Client: The target is a Fur family transcriptional regulator from Alicyclobacillus, and the binder is a nanobody.

Target sequence: MDELLQRLRSEGFRMTQERLALLQQFRDIGRIVTPAEMHQIAQERGVSVGLTTVYRLFEALTKVGATVPFLVDGTIYYTFCDADHHHHVICMRCHRLTEVRGCPTYDGLPANWEVQGHRVDWFGVCPECQTDMQQAH

Starting nanobody: EVQLVESGGGLVQAGGSLRLSCAASGSISSILGMGWYRQAPGKQRVVVASITDDGDTLYSNSVKGRFTISRDNAKNTVYLQMNSLKPEDTAVYYCWLMSTRLRSYWGQGTQVTVSS

Here is the predicted structure of the unmutated complex.
């Protein structure tokens, strides 16, 4: 039995049809989203779910480490987190997200720690938004 | 690794029918659900229908009553019976699959064209 699905079930998560459709979109959306944004995008893509369903999905995914909150300019955003990868580059203008594979070298870690894991996210401006800023010329 | 192969697309007159199928192959441990999305030219990909491993179904409002999704669990195959087709159903139809490890897989798509 898949360990991740078993952990979700132990947290009271039942995979309904609505949750499956919502999870697929969240998994593949390619940007950070608020619960309200995810709800709106789902409706636009033909998935009719309530906002409460989005919150419950995010809560369940958070409990099992499949998503984490990001605080950006006072607003909390979410993205799906692959269990094997914790690195993202996020555009501060359009909120586009790109997964970064591979672990960066960390300088300045405290001496004598046994490091058992890390999470790193970068924030910046994507190439397309850089081009848009140049076009404002 | 999982591979999805769609079939059954083509050209059909308005009011006609098509049956799409999608077979999943490869190293499939468990399937949480399968379904169909479609993308019309210049539009974003939207859900058409999906089905869970226990047979629960979801349909977009635009296809309810006309389309029926079904699944053969023994063959890891999902079907979409498309009746009363309309020109607005013209799109590339994509099969998708979610594994119990929350991995998402997409087929290459099959063209459905409905002429008036």
């Amino acid at each position: 039995m898949d360990e991740l699905l078993q952990r979700l079930r132990s947290e009271g998560f039942r995979m309904t049809q609505e949750r499956l459709a919502l999870l697929q979109q969240f998994r593949d959306i390619g940007r950070i989203v608020t619960p309200a944004e995810m709800h709106q995008i789902a409706q636009e893509r033909g998935v009719s779910v309530g906002l409460t369903t989005v919150y419950r999905l995010f809560e369940a995914l958070t409990k099992v480490g499949a998503t984490v909150p990001f605080l950006v300019d006072g607003t909390i955003y979410y993205t799906f987190c692959d269990a094997d990868h914790h690195h993202h580059v996020i555009c501060m203008r359009c909120h586009r997200l790109t997964e970064v594979r591979g672990c960066p070298t960390y300088d300045g870690l405290p001496a004598n720690w046994e490091v058992q894991g890390h999470r790193v996210d970068w924030f910046g401006v994507c190439p397309e938004c850089q081009t848009d800023m140049q076009q404002a010329h | 690794e999982v591979q999805l192969v769609e079939s059954g697309g083509g050209l059909v007159q308005a009011g006609g029918s098509l049956r799409l199928s999608c077979a999943a192959s490869g190293s499939i441990s468990s399937i949480l659900g399968m379904g169909w999305y479609r993308q019309a030219p210049g539009k974003q990909r939207v859900v058409v229908a999906s089905i869970t491993d226990d047979g629960d179904t979801l349909y977009s409002n635009s296809v309810k009553g006309r389309f029926t999704i079904s699944r053969d669990n023994a063959k890891n195959t999902v079907y979409l019976q498309m009746n009363s087709l309309k020109p607005e159903d013209t799109a590339v139809y994509y099969c998708w699959l979610m594994s119990t490890r929350l991995r998402s897989y997409w087929g290459q798509g099959t063209q459905v064209t409905v002429s008036s």

How does this design sit?

Consultant: The structures and outcomes here are computed, with each effect judged from a predicted interface rather than measured. Numbering runs sequentially along each chain, not by an antibody scheme.

The nanobody lies against the target's N-terminal helices. Its L32 in CDR1 and W96, M98 and L102 in CDR3 cover a hydrophobic patch that includes target L4, L5, M15, L20, L23 and F80. CDR2 rests on target Q17. From the framework, Y37 hydrogen-bonds to target Q24, and V47 pairs backbones with target R45. CDR3 also makes polar contacts with target D2, R27, D28 and D82.

Client: What happens in the candidate with S50D in CDR2 and T100Y in CDR3?

Consultant: The pair is predicted to be damaging. Originally, binder S50 hydrogen-bonds to target Q17, while T100 hydrogen-bonds to target D2 and touches L5. The candidate has no reliable pose, so its contacts are unknown. A partly buried charge or a bulky ring could be responsible.

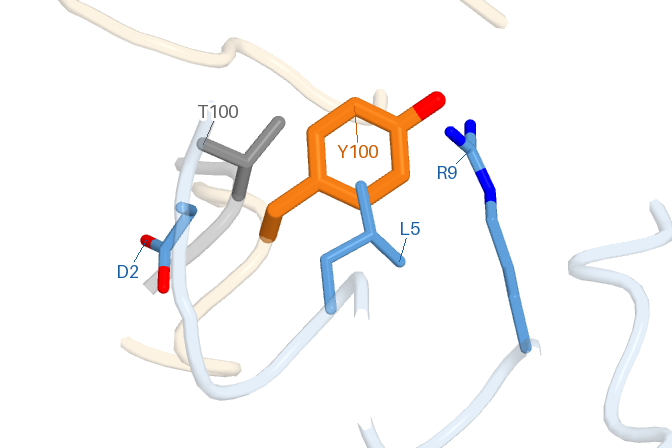
T100Y overlaid on the earlier pose near target D2, L5 and R9, with the old side chain gray, the new one orange and target residues blue. Here and below, any dashes link polar atoms that lie close in one sampled model; some don't hold up in repeat predictions, and the text doesn't count them.

Client: And L32H, in CDR1?

Consultant: The modelled interface deteriorates. Leucine sits against target L5, M15 and L20, and with histidine the nanobody has no dependable placement. A polar ring is probably a poor match for those greasy side chains.

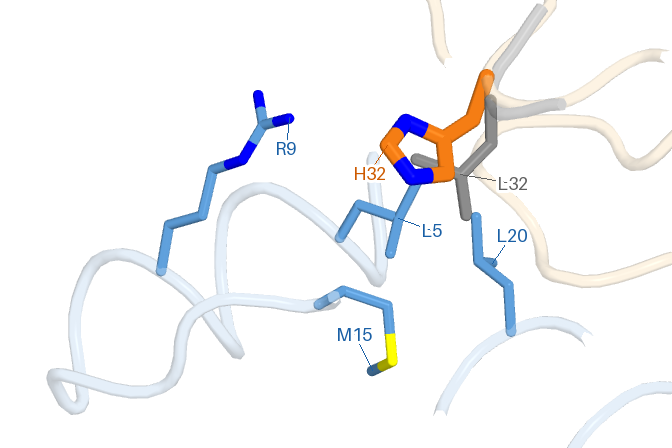
L32H beside target L5, R9, M15 and L20.

Client: How do M98L and R101M in CDR3 fare together?

Consultant: They are predicted to be tolerated, with no real gain, and are not kept. Leucine at 98 still meets target L20 and L23 but misses Q24. Methionine at 101 gives up the salt bridge and backbone hydrogen bond to target D2 and leans on M1. Binder R103 also loses its close approach to the like-charged target R27, so gains and losses may cancel.

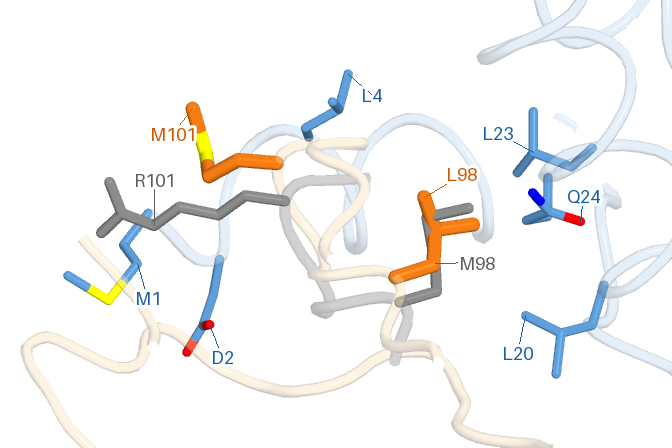
M98L and R101M with target M1, D2, L20, L23 and Q24.

Client: What about T57I in CDR2 with L102T in CDR3?

Consultant: The modelled interface deteriorates, and no convincing pose emerges. Binder T57 only grazes target Q17, whereas L102 nestles among target L4, L23 and F80. A shorter, more polar threonine in that pocket is the likelier problem, though the edits are not separated.

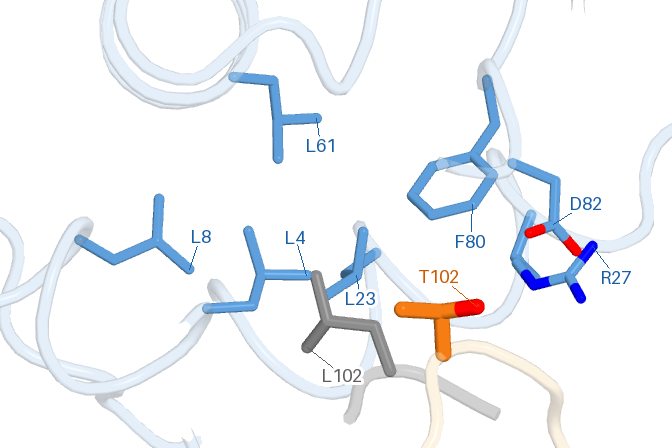
L102T overlaid on the earlier pose, among target L4, L8, L23 and F80.

Client: What does S104N do, late in CDR3?

Consultant: It is predicted to be advantageous and becomes the current lead. Serine hydrogen-bonds to target D28. Asparagine keeps that bond, adds one to the backbone of target Q24, and fits against Q24, R27 and D28. The longer amide seems to bridge neighbouring helix turns, outweighing the loss of binder T100's hydrogen bond to target D2.

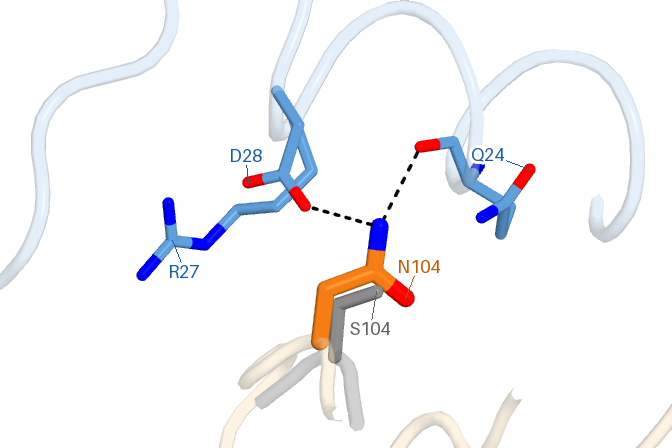
S104N with target Q24, R27 and D28.

Client: And T57S on that lead?

Consultant: The modelled interface is essentially unchanged, so the current lead stays. Both residues just brush target Q17, suggesting that threonine's methyl group contributes little.

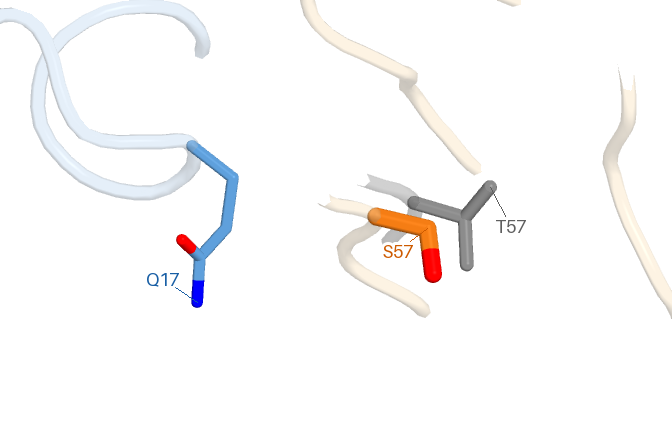
T57S beside target Q17.

Client: What comes of L32Y?

Consultant: This edit is predicted to be damaging. Tyrosine keeps leucine's contacts with target L5, M15 and L20 and adds a hydrogen bond to the M15 backbone. Binder T100 gains a backbone bond to target L5 too. However, binder Q44, L58 and M98 lose contacts with target E44, E18 and R27, respectively. The ring may shift the whole nanobody, costing more than the new bonds return.

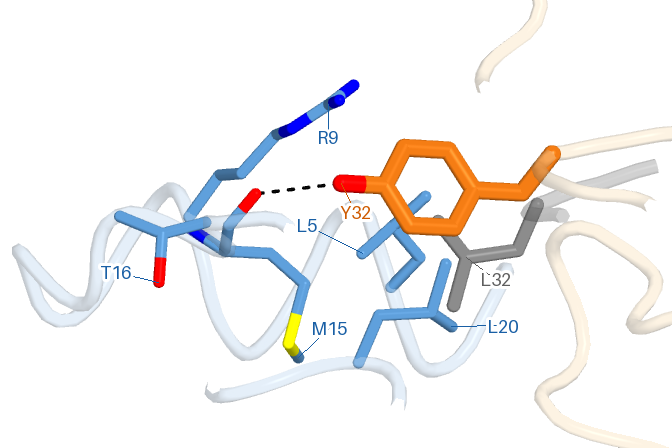
L32Y with target L5, M15, T16 and L20.

Client: How about L32I with L58M in CDR2?

Consultant: The combination is predicted to be tolerated and leaves the current lead in place. Isoleucine holds target L5 and L20 but lets go of M15. Methionine stays on target Q17 and trades E18 for A21, while binder T100 picks up a backbone bond to target L5. Both edits retain nonpolar, non-aromatic side chains, which may explain the even result.

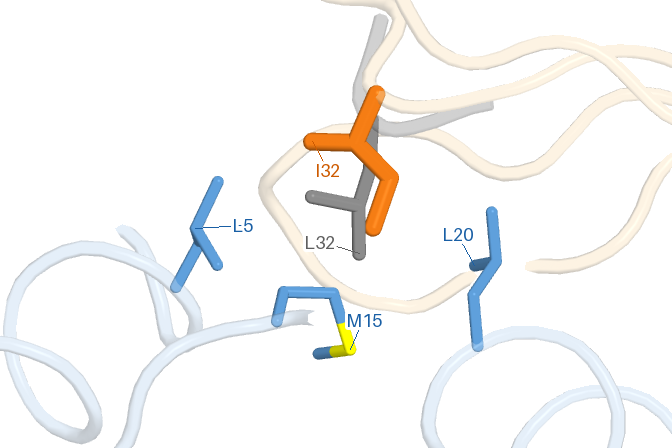
L32I with target L5, M15 and L20.

Client: Where do D54G in CDR2 and L102F take us?

Consultant: The modelled interface improves, and both edits enter the current lead. Phenylalanine retains leucine's contacts with target L4, L23 and F80 and the backbone bond to R27, and also reaches L5 and L8. Binder Y37 loses a hydrogen bond to target Q25. Fuller occupation of the pocket is a plausible cause. Position 54 makes no lasting contact either way, but its edit could still matter through charge or loop shape.

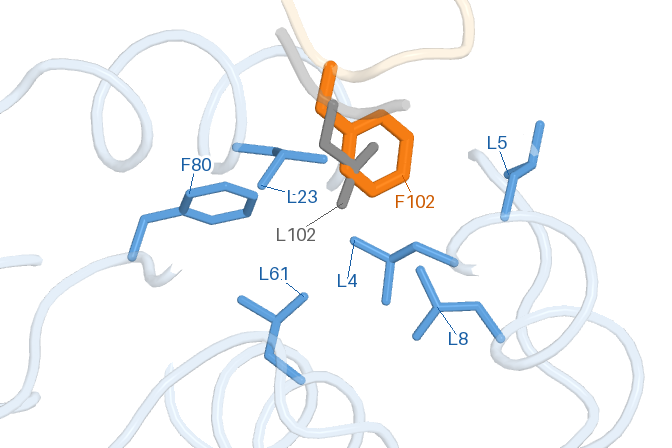
L102F among target L4, L5, L8, L23 and F80.

Client: And F102W?

Consultant: Tryptophan is predicted to be damaging. It keeps phenylalanine's partners and adds target M15, while binder Y37 regains target Q25 and R101 loses target M1. The contacts do not clearly explain the decline. The larger ring may fit with some strain.

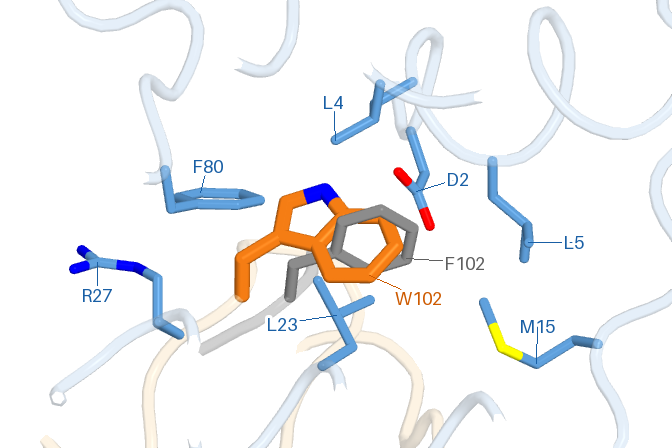
F102W among target L4, L5, M15, L23 and F80.

Client: What is the outcome for N104A?

Consultant: The modelled interface deteriorates sharply. Asparagine's hydrogen bonds to target D28 and the Q24 backbone disappear, and alanine scarcely reaches D28. Binder W106 gains a bond to target D28, and Y37 one to Q25, without making up the loss. This points to the amide at 104 as an anchor.

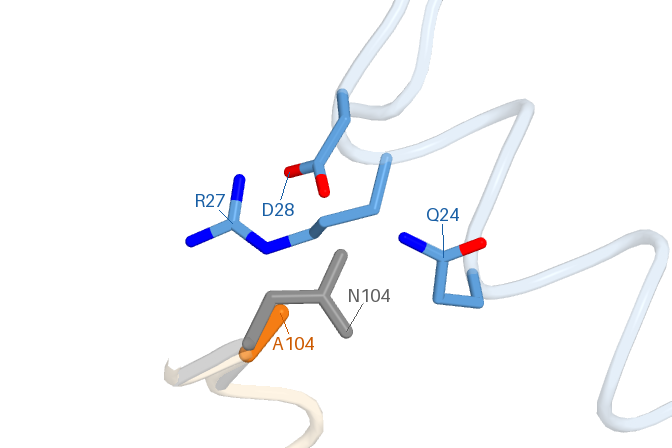
N104A with target Q24, R27 and D28.

Client: How does D56N in CDR2 do?

Consultant: It is predicted to be advantageous and joins the current lead. Both side chains rest on target Q17. Binder Y37 recovers its bond to target Q25, while N104 fits less closely against target D28. Those shifts explain little. Removing a negative charge near the acidic target E18 may help, but that is an inference.

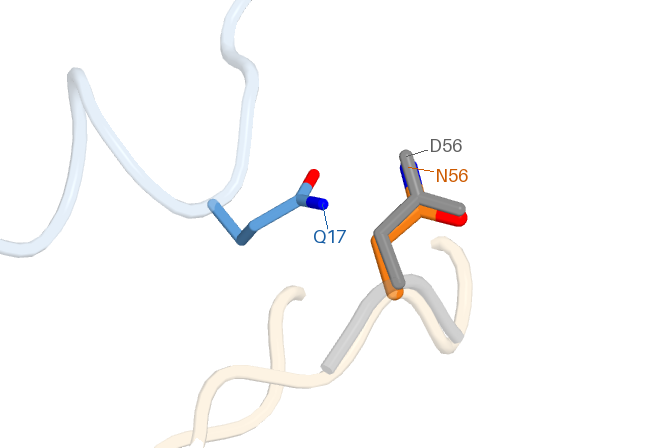
D56N beside target Q17.

Client: What about L32R together with N56S?

Consultant: The pair is predicted to be severely damaging, leaving no trustworthy pose. In the current lead, L32 lies on target L5, M15 and L20, and N56 on target Q17. Putting a charge on the hydrophobic patch is the likelier cause, in keeping with the histidine result, although shortening residue 56 may contribute.

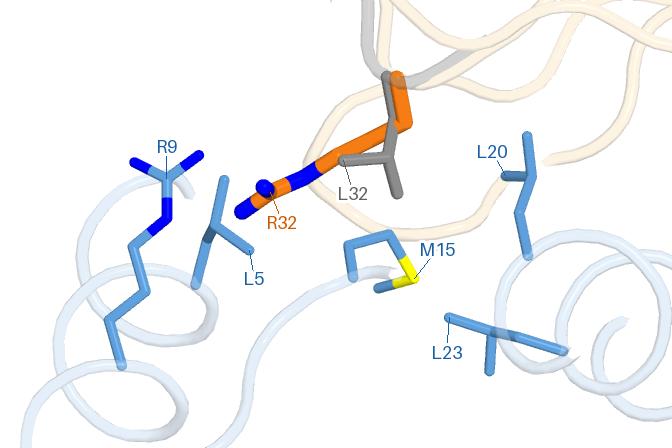
L32R overlaid on the earlier pose, near target L5, R9, M15 and L20.

Client: And the candidate with L58K and F102L?

Consultant: Here the modelled interface deteriorates greatly, and the nanobody's placement is uncertain. The edits remove the ring from the pocket around target L4, L8 and F80 and add a charge where leucine rests on target Q17 and E18. Leucine at 102 supports a pose in earlier designs, so the missing ring may not explain everything.

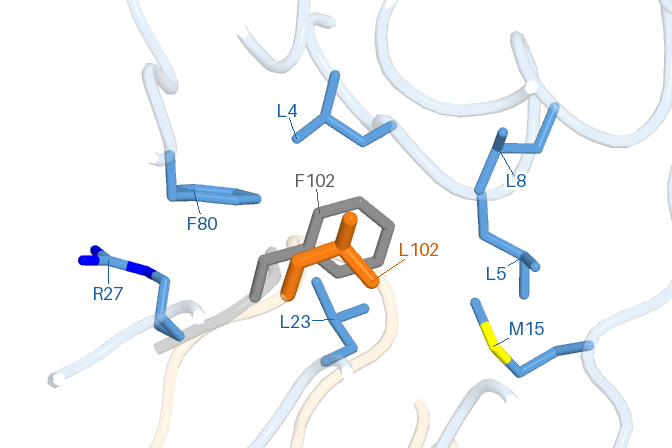
F102L with target L4, L5, L8, L23 and F80.

Client: What happens with T57S and T100D?

Consultant: The modelled interface improves, making this the current lead. Residue 57 still only skims target Q17. At 100, threonine's hydrogen bond to target D2 and contact with L5 give way to an aspartate bond to the D2 backbone. Binder R101 settles against target D2, though M98 loses target Q24 and R27. A carboxylate suits an exposed backbone NH near the start of a helix. T57S alone is neutral on an earlier lead, which points to T100D without proving it here.

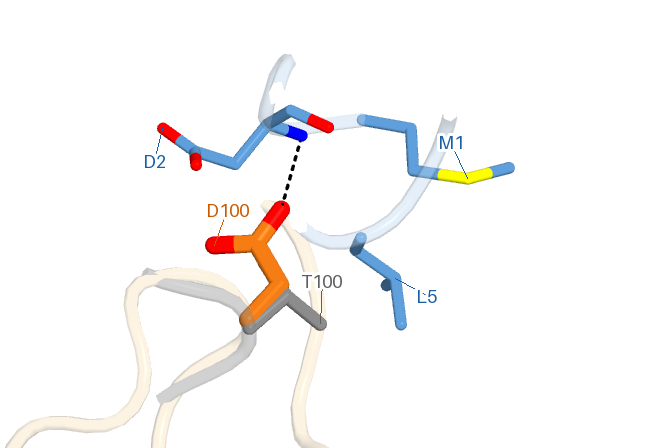
T100D with target M1, D2 and L5.

Client: How do F102M and R103N in CDR3 turn out?

Consultant: Together they are predicted to be damaging. Methionine keeps most of phenylalanine's pocket contacts but loses target L5. Asparagine hydrogen-bonds to target R27, which arginine hardly touches. Binder M98 and N104 also gain contact with target R27, but D100 and R101 lose contacts with target D2. The loop may be shifting away from the target's N-terminus, through either edit.

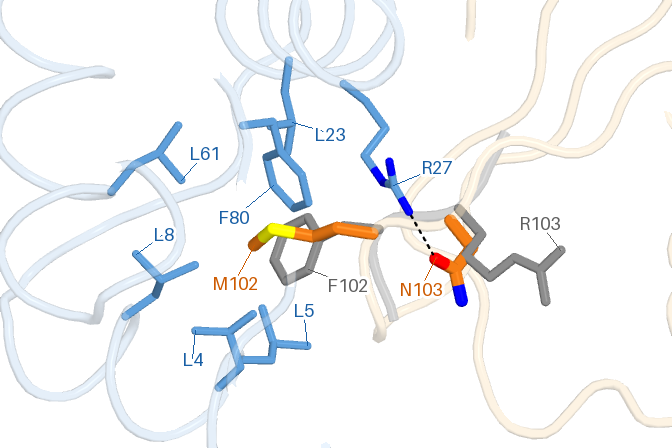
F102M and R103N with target L4, L5, L8, L23, R27 and F80.

Client: And I51G in CDR2 with F102L?

Consultant: The modelled interface deteriorates markedly. Leucine keeps target L4, L23 and F80 but falls short of L5 and L8. Binder M98 loses target L20, and D100 its bond to target D2, despite some new contacts elsewhere. Residue 51 barely meets the target in either form, yet glycine could loosen the nanobody's own fold, so the damage may be shared.

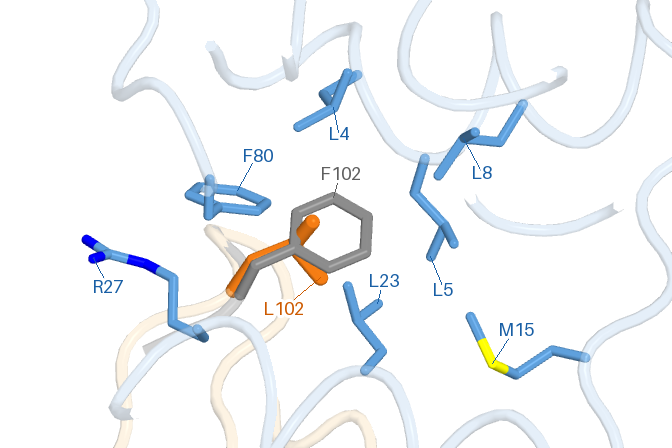
F102L among target L4, L5, L8, L23 and F80.

Client: Which design is best overall?

Consultant: The lead carrying D54G, D56N, T57S, T100D, L102F and S104N. Its modelled interface is confident and far better than the starting one, though real binding is unknown.

Final nanobody: EVQLVESGGGLVQAGGSLRLSCAASGSISSILGMGWYRQAPGKQRVVVASITDGGNSLYSNSVKGRFTISRDNAKNTVYLQMNSLKPEDTAVYYCWLMSDRFRNYWGQGTQVTVSS

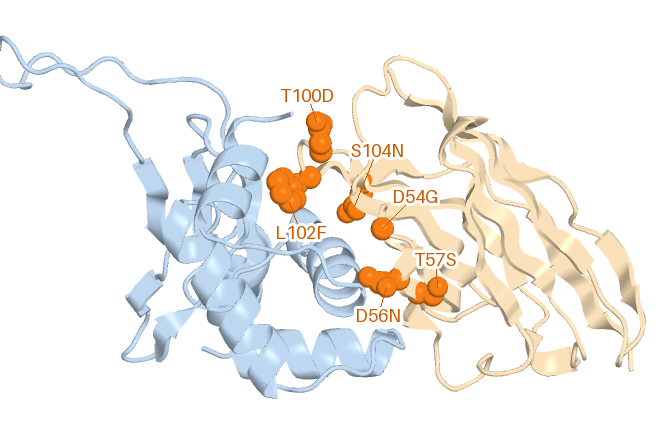
The final complex, with the target pale blue, the binder pale orange and side chains that differ from the start as orange spheres.

Client: So what does this target want from a binder?

Consultant: The predictions favor a hydrophobic centre with well-placed polar contacts around it. At binder position 102, phenylalanine suits the pocket of target L4, L5, L8, L23 and F80. Tryptophan does worse, as do candidates that replace the ring with leucine or methionine alongside another edit. At 104, they favor asparagine, bonding to target D28 and the Q24 backbone, over serine and especially alanine. Position 32 wants an aliphatic side chain such as leucine near target L5 and M15.

Around target Q17, they favor neutral asparagine over aspartate at 56, with leucine or methionine at 58. Aspartate at 100 appears to suit the target D2 backbone, while 57 accepts serine or threonine. Binder W96 and M98 cover target L20, and framework Y37, V47 and W106 hold target Q24 and R45, though their individual importance is untested.

The predictions argue against polar rings or charge at 32, shrinking 102 or 104, and adding bulk merely to gain contacts.